# Design review: a nanobody against an archaeal CoA-binding domain-containing protein

The target was an archaeal CoA-binding domain-containing protein, possibly a single domain of it: MPLTSDDDIRSLLDVETIAVVGCSTTPGKAAHEIPAYLQRQGYEIVPINPFAEEILGVRAYDSLADVDQAIDLVDVFRPSEEVPSIVDEVLARHEARGDVEALWLQLGITHEATARAEEAGIRVVQDKCLKVEHQRLRG

The starting binder was a nanobody (VHH): QLQLVESGGGLVQAGGSLRLSCTASGSSSYMGWFRQGPGKEREFVAVIDWFDGDTYYVDSVKGRFTISRDNAKNTLYLQMNSLKSEDTAVYYCAAPVGGGIPSAIYWGKGTRVTVSS

Predicted complex (target, then binder):
């Protein structure tokens, strides 16, 4: 079951590296502003966007599989119907590299396919804004 | 099964403009245009993120081509201005299978654009 308790969510805020699936190049959009906020809070942001070379002053990657560094948490800004394929990517990465301890679906994003990530031991949060939770619990 | 039907190709003089259309039988997360010139491989031209409206272009068309959409008609457009002879190609409408990382791409039949000098 996706995590809802403050203690569980707070533990996910202790991660270092956040890969952002669906990271936007467009200032003002949530998929740009929320990663920007997290970057200012000291998180290592790894943008995933196959159509951009750089976002937030750092290299953007085509896919999770391409990311050279360890990923702690995958933060998703894509429509719910894309979640099954994103879970496939997360699971492939998790199995191949041994990383990705958490999968976070932003506000309004939910899908039963996240159960497959939970079965693999990945902690799941859905339908919550990472910035809101960070501000509420850290700051 | 997503069906994609292109239209709007034709013969145009260098410096001219042309607008391509692509009607989709359903929705996809991304829709875009690829092209294949004579003796060349198919290459990416432009894509629009159907969800949030972000657009991306290959460098050779930036400032000249504009991708856009009409959600009500499930129609994708490519406005091509300041056309050059190297833009001569068959243009394909494209959408990924499954909405995320494509293991396959749905393709239209293509529409031919010929730019005469």
């Amino acid at each position: 079951m996706p995590l809802t308790s403050d203690d569980d969510i707070r533990s996910l805020l202790d991660v270092e590296t956040i890969a952002v699936v669906g990271c936007s190049t467009t200032p003002g959009k949530a998929a740009h502003e929320i990663p920007a906020y997290l970057q200012r809070q000291g998180y290592e942001i790894v943008p995933i966007n196959p159509f951009a070379e750089e976002i937030l002053g750092v290299r953007a990657y085509d896919s999770l599989a391409d990311v050279d560094q360890a990923i702690d948490l995958v933060d998703v800004f894509r429509p719910s119907e894309e979640v099954p394929s994103i879970v496939d990517e997360v699971l492939a990465r998790h199995e191949a590299r041994g990383d990705v301890e958490a999968l976070w679906l932003q506000l309004g994003i939910t899908h039963e396919a996240t159960a497959r990530a939970e079965e693999a031991g990945i902690r799941v949060v859905q339908d919550k804004c990472l910035k809101v939770e960070h501000q509420r619990l850290r700051g | 099964q997503l069906q994609l039907v292109e239209s709007g190709g034709g013969l145009v003089q260098a410096g001219g403009s042309l607008r391509l259309s692509c009607t989709a039988s359903g929705s996809s997360s991304y829709m875009g245009w690829f092209r294949q010139g004579p003796g060349k491989e198919r290459e990416f031209v432009a894509v629009i993120d159907w969800f949030d409206g972000d657009t991306y272009y290959v460098d050779s068309v930036k400032g000249r081509f504009t991708i856009s959409r009409d959600n009500a008609k499930n129609t994708l457009y490519l406005q091509m201005n300041s056309l050059k002879s190297e833009d001569t190609a068959v243009y394909y409408c494209a959408a990924p299978v499954g909405g995320g990382i494509p293991s396959a791409i749905y393709w239209g039949k293509g529409t031919r654009v010929t730019v005469s000098s």

Residues are numbered sequentially along each chain, not by an antibody scheme. The structures and binding effects described here may be plausible, but all were computed and none was measured.

## The site

The site consisted mostly of target loops. Target Phe51 lay against binder Tyr30, Phe44, Val47 and Tyr56, the last of which also hydrogen-bonded to target Asn49. In the binder's CDR2 loop, Asp54 engaged target Ser24, Thr26 and Lys29, and Asp52 made a backbone hydrogen bond to the same lysine.

Binder Asp49 formed a salt bridge with target Arg78, while the binder's own Phe51 rested on target Pro79. Binder Ser29 and Ile101 touched target Glu82 and Glu89, respectively.

## Target Arg78 and the acidic residues

The first variant changed binder Pro102 to Arg in CDR3 and gave a predicted gain. Proline had made no lasting contact, whereas arginine lay against target Ser63 and formed a salt bridge with Glu89. Binder Ile101 moved from that glutamate to target Pro50 and Phe51, and binder Tyr30 gained a hydrogen bond to target Arg78. Both charge pairing and repacking may have helped. This variant became the running best.

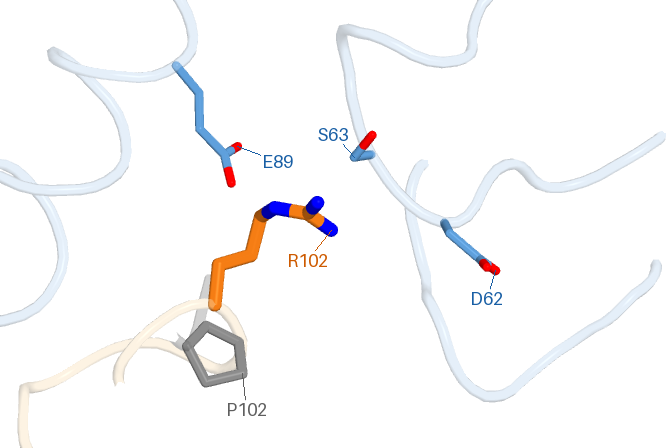
Binder Pro102 to Arg near target Asp62, Ser63 and Glu89, with the old side chain gray, the new one orange and target residues blue. Throughout, dashed lines are the polar contacts of just the one model drawn; a bond that most other predictions lack is treated as absent in the text.

Binder Asp49 to Tyr sent computed binding sharply down. The aspartate had paired with target Arg78, and a bulky neutral ring cannot supply that charge. The variant could not be placed reliably, so this explanation was an inference from the old contact.

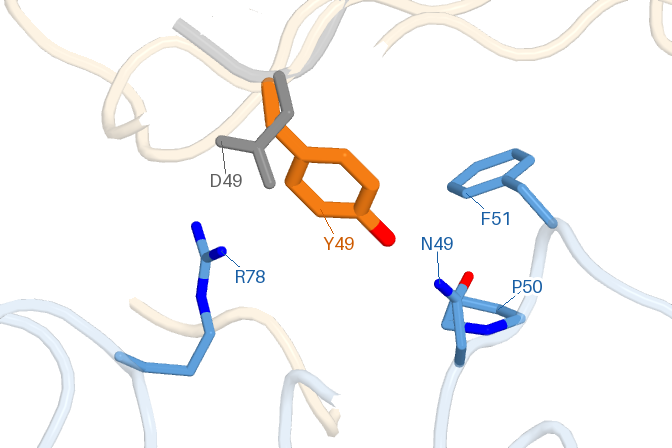
Binder Asp49 to Tyr with target Asn49, Pro50, Phe51 and Arg78.

Changing binder Ser29 to Gly in CDR1 left computed binding about level. The serine's hydrogen bond to target Glu82 disappeared, binder Val97 met target Phe51, and binder Ile101 left target Pro50. The hydrogen bond seemed dispensable, though the running best kept serine.

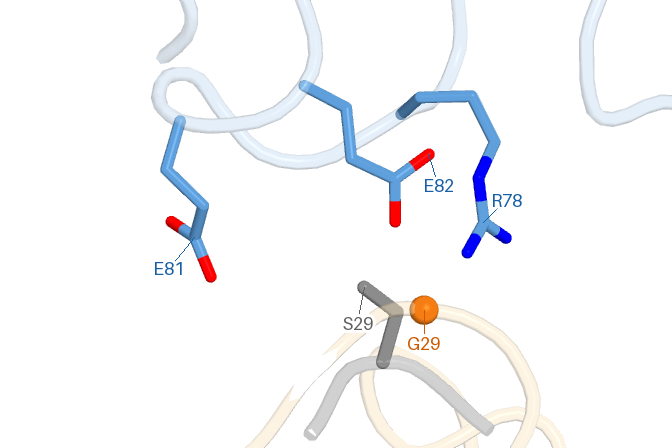
Binder Ser29 to Gly beside target Arg78, Glu81 and Glu82.

Binder Gly100 to Pro made no appreciable predicted difference and was not kept. Glycine had only grazed target Glu82 and Ser85, while proline settled against Asp62. Binder Arg102 also reached target Phe51, but binder Tyr30 lost its hydrogen bond to target Arg78, so the changes may have cancelled.

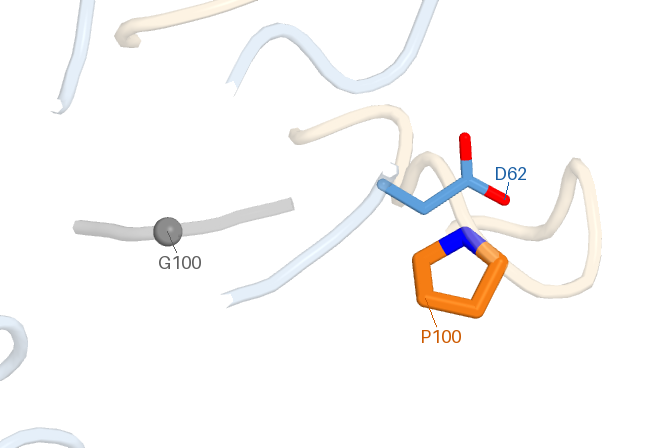
Binder Gly100 to Pro near target Asp62, with the old binder overlaid on the new pose.

## CDR2, CDR3 and the target loop around Lys29

Binder Asp49 to Glu, Gly53 to Ser and Tyr56 to Met together produced a large predicted loss, with no dependable pose. Glutamate kept the charge but may have been too long for the salt bridge to target Arg78. Methionine lacked the hydroxyl and ring that had suited target Asn49 and Phe51, while the glycine had only brushed target Lys29. No single mutation could be blamed.

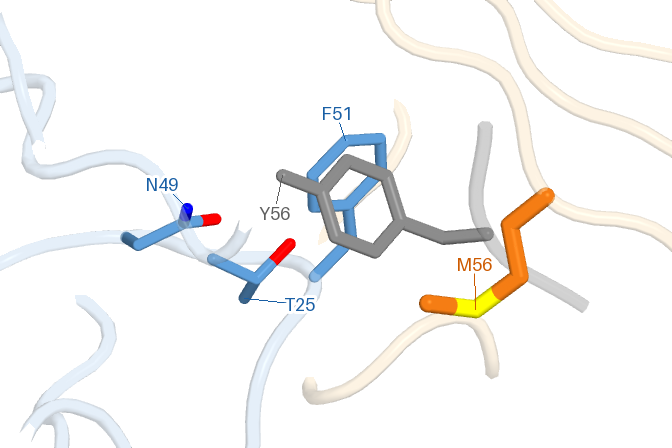
Binder Tyr56 to Met with target Thr25, Asn49 and Phe51.

With binder Phe51 to Val and Gly99 to Arg, computed binding went down. Valine still touched target Pro79. Where glycine had made little contact, arginine lay along target Glu82 and Ile86 and paired with Glu89. These additions perhaps failed to offset the smaller side chain on Pro79 and the loss of binder Tyr30's hydrogen bond to target Arg78.

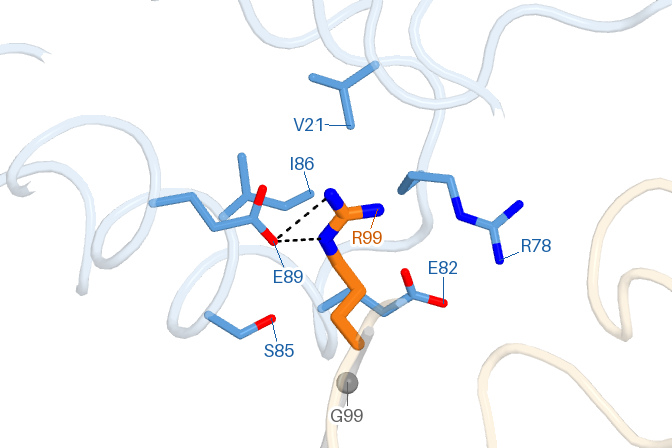
Binder Gly99 to Arg near target Glu82, Ile86 and Glu89, with the old binder overlaid on the new pose.

A variant combining binder Asp52 to Tyr, Tyr56 to Leu and Arg102 to Thr showed a predicted loss. The pose shifted, and residue 52 left target Lys29 for Arg78 and the backbone of Phe77. Leucine stayed on target Phe51 without bonding to Asn49, and threonine gave up the salt bridge to target Glu89. Binder Phe44 also left target Phe51, and binder Asp54 released target Ser24. New contacts elsewhere apparently did not compensate.

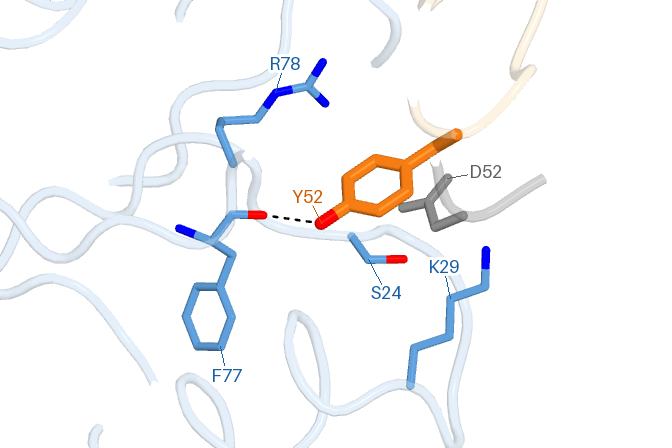
Binder Asp52 to Tyr among target Ser24, Lys29, Phe77 and Arg78.

Binder Asp54 to Ser caused a large predicted loss by itself, and the binder's placement became uncertain. The carboxylate had hydrogen-bonded to target Ser24 and Thr26 while pairing with Lys29. A short, neutral serine probably could not serve both the hydroxyl-bearing residues and the positive charge.

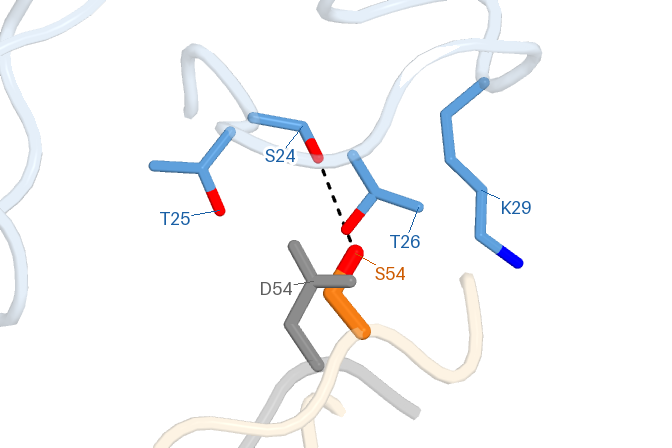
Binder Asp54 to Ser with target Ser24, Thr25, Thr26 and Lys29.

Pairing binder Tyr56 to Val with Gly99 to Asn drove computed binding far down and yielded no trustworthy pose. The glycine had scarcely met target Glu81 and Glu82, whereas the tyrosine had held target Asn49 and Phe51. Losing the tyrosine was a plausible cause, although the mutations were not separated.

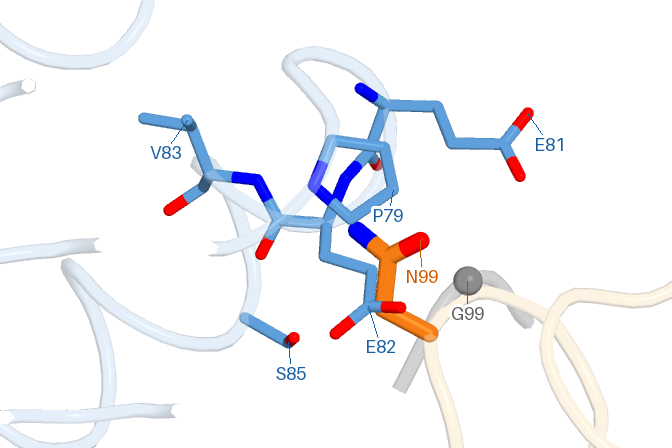
Binder Gly99 to Asn near target Glu81, Glu82 and Ser85, with the variant overlaid on the earlier pose.

## Around target Phe51 and Pro79

After binder Ile101 to Tyr, computed binding was essentially unchanged, and the running best stood. Tyrosine kept the contact with target Phe51 but not Pro50, and binder Tyr30 lost its hydrogen bond to target Arg78. Either large side chain seemed acceptable here.

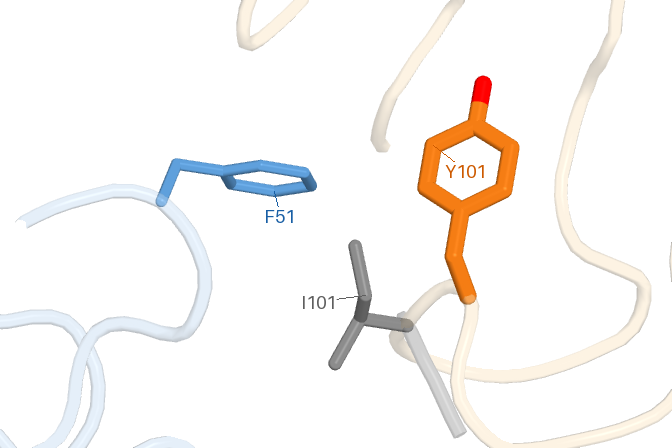
Binder Ile101 to Tyr beside target Phe51, with the old binder overlaid on the new pose.

Binder Phe51 to Thr brought a predicted loss and left the pose unresolved. Aromatic rings stack well against proline, and a small polar side chain probably covered target Pro79 less effectively.

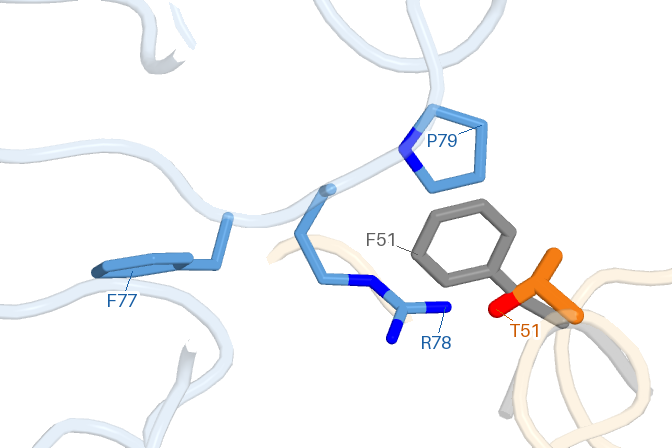
Binder Phe51 to Thr with target Phe77, Arg78 and Pro79.

When binder Ser29 to His, Phe51 to Lys and Asp54 to Glu were combined, computed binding fell steeply. No reliable pose emerged, leaving only the old contacts as a guide. Lysine may have put a positive charge near target Arg78, glutamate may have overshot target Ser24 and Thr26, and histidine replaced the partner of target Glu82. Their separate effects were unknown.

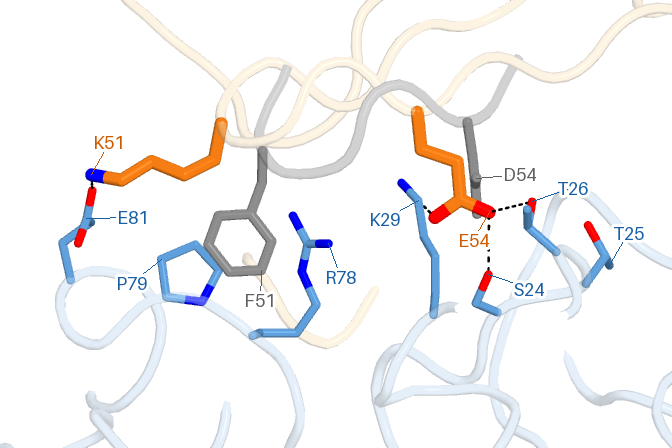
Binder Asp54 to Glu and Phe51 to Lys near target Ser24, Thr26, Lys29, Arg78 and Pro79.

Binder Gly53 to Asp, Tyr56 to Phe and Arg102 to His jointly lowered computed binding. Residue 53 still only skimmed target Lys29. Phenylalanine remained on target Phe51 but had no hydroxyl for Asn49. Histidine kept target Ser63 and exchanged the Glu89 salt bridge for a hydrogen bond to the Asp62 backbone. The lost polar contacts may have outweighed the additions, which included binder Phe51 meeting target Arg78.

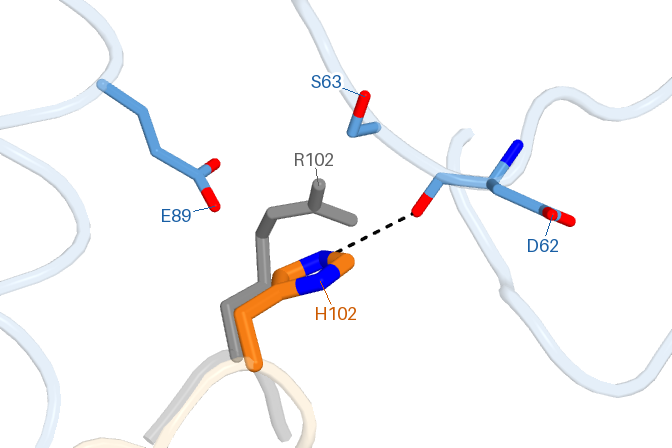
Binder Arg102 to His with target Asp62, Ser63 and Glu89.

Mutating binder Val47 to Ser led to a predicted loss, without a convincing pose. Valine had been part of the nonpolar surface around target Phe51, where a smaller, polar residue probably fitted poorly.

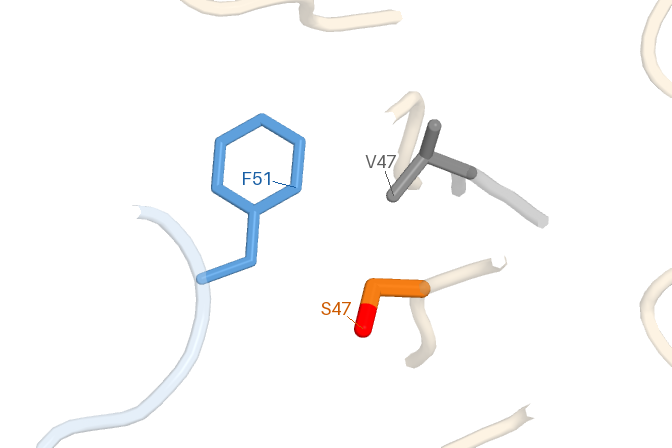
Binder Val47 to Ser beside target Phe51.

## The CDR2 tip and CDR3 packing

Binder Trp50 to Thr and Asp52 to Asn sent computed binding up, and both entered the running best. Neither residue at position 50 had a steady target contact, and asparagine preserved the backbone hydrogen bond to target Lys29. The only new contact was between binder Phe51 and target Arg78. The loop may have sat more favorably, but the contacts did not clearly explain the gain.

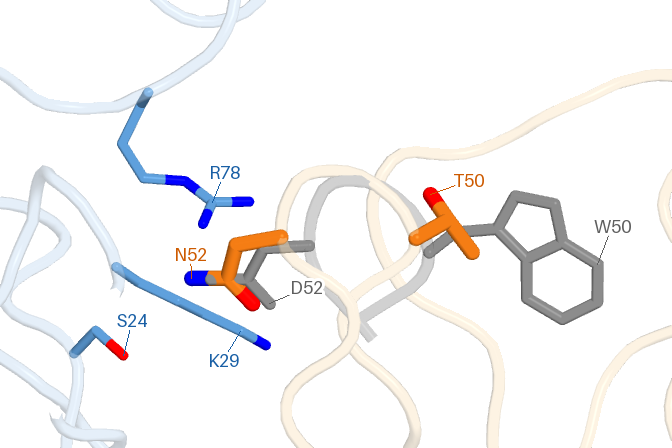
Binder Asp52 to Asn and Trp50 to Thr near target Ser24, Lys29 and Arg78.

Binder Gly99 to Lys, Ile101 to Pro and Arg102 to Ser gave a large predicted gain, making this variant the running best. The pose shifted, bringing binder Lys99 and Pro96 onto target Phe51. Residues 101 and 102 lost their steady contacts, including the salt bridge to target Glu89, and binder Tyr30 came off target Arg78. A rearranged CDR3 may have enclosed the target ring better, perhaps using lysine's hydrocarbon stem, but no mutation could be credited alone.

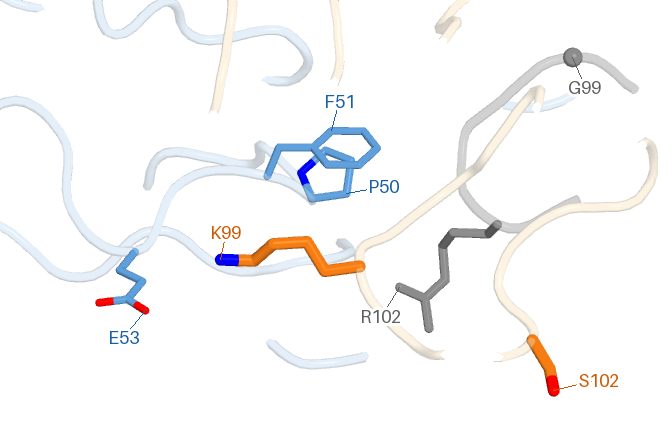
Binder Gly99 to Lys and Arg102 to Ser near target Pro50, Phe51 and Glu53, with the old binder overlaid on the new pose.

On that background, binder Phe51 to Val with Lys99 to Met produced a large predicted loss. Valine reached target Pro79 but not Arg78. Methionine moved to target Ile48 and Pro50, and neither it nor binder Pro96 remained on target Phe51. Poorer packing in either area could have been responsible.

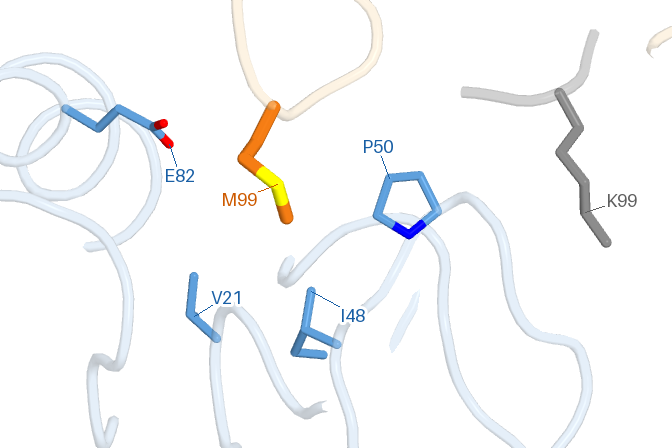
Binder Lys99 to Met near target Val21, Ile48, Pro50 and Glu82, with the old binder overlaid on the new pose.

## The whole interface

The best design overall carried Trp50 to Thr, Asp52 to Asn, Gly99 to Lys, Ile101 to Pro and Pro102 to Ser. It showed a large predicted gain over the start, with a confidently modelled interface.

Its sequence was: QLQLVESGGGLVQAGGSLRLSCTASGSSSYMGWFRQGPGKEREFVAVIDTFNGDTYYVDSVKGRFTISRDNAKNTLYLQMNSLKSEDTAVYYCAAPVGKGPSSAIYWGKGTRVTVSS

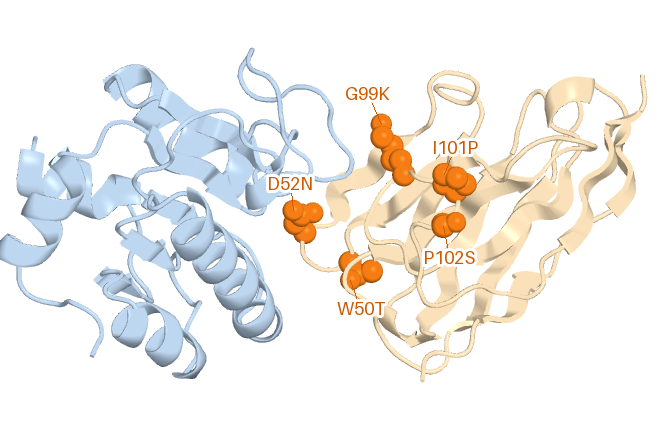
The whole final complex, with the target pale blue, the binder pale orange and side chains that differ from the start as orange spheres.

The predictions favored a nonpolar enclosure for target Phe51, built from binder Tyr30, Phe44, Val47, Tyr56, Pro96 and Lys99. They also favored aspartates at binder positions 49 and 54, facing target Arg78 and the Ser24–Lys29 loop, and an aromatic ring at binder position 51 over target Arg78 and Pro79. Tyrosine appeared preferable at binder position 56, where it could bond to target Asn49, although its replacements were tried only in combinations.

The changes to avoid, by these predictions, were replacing either aspartate, removing binder Phe51's ring or making position 47 small and polar. Binder positions 29, 100 and 101 were more forgiving, and the salt bridge to target Glu89 was expendable when CDR3 gathered around target Phe51.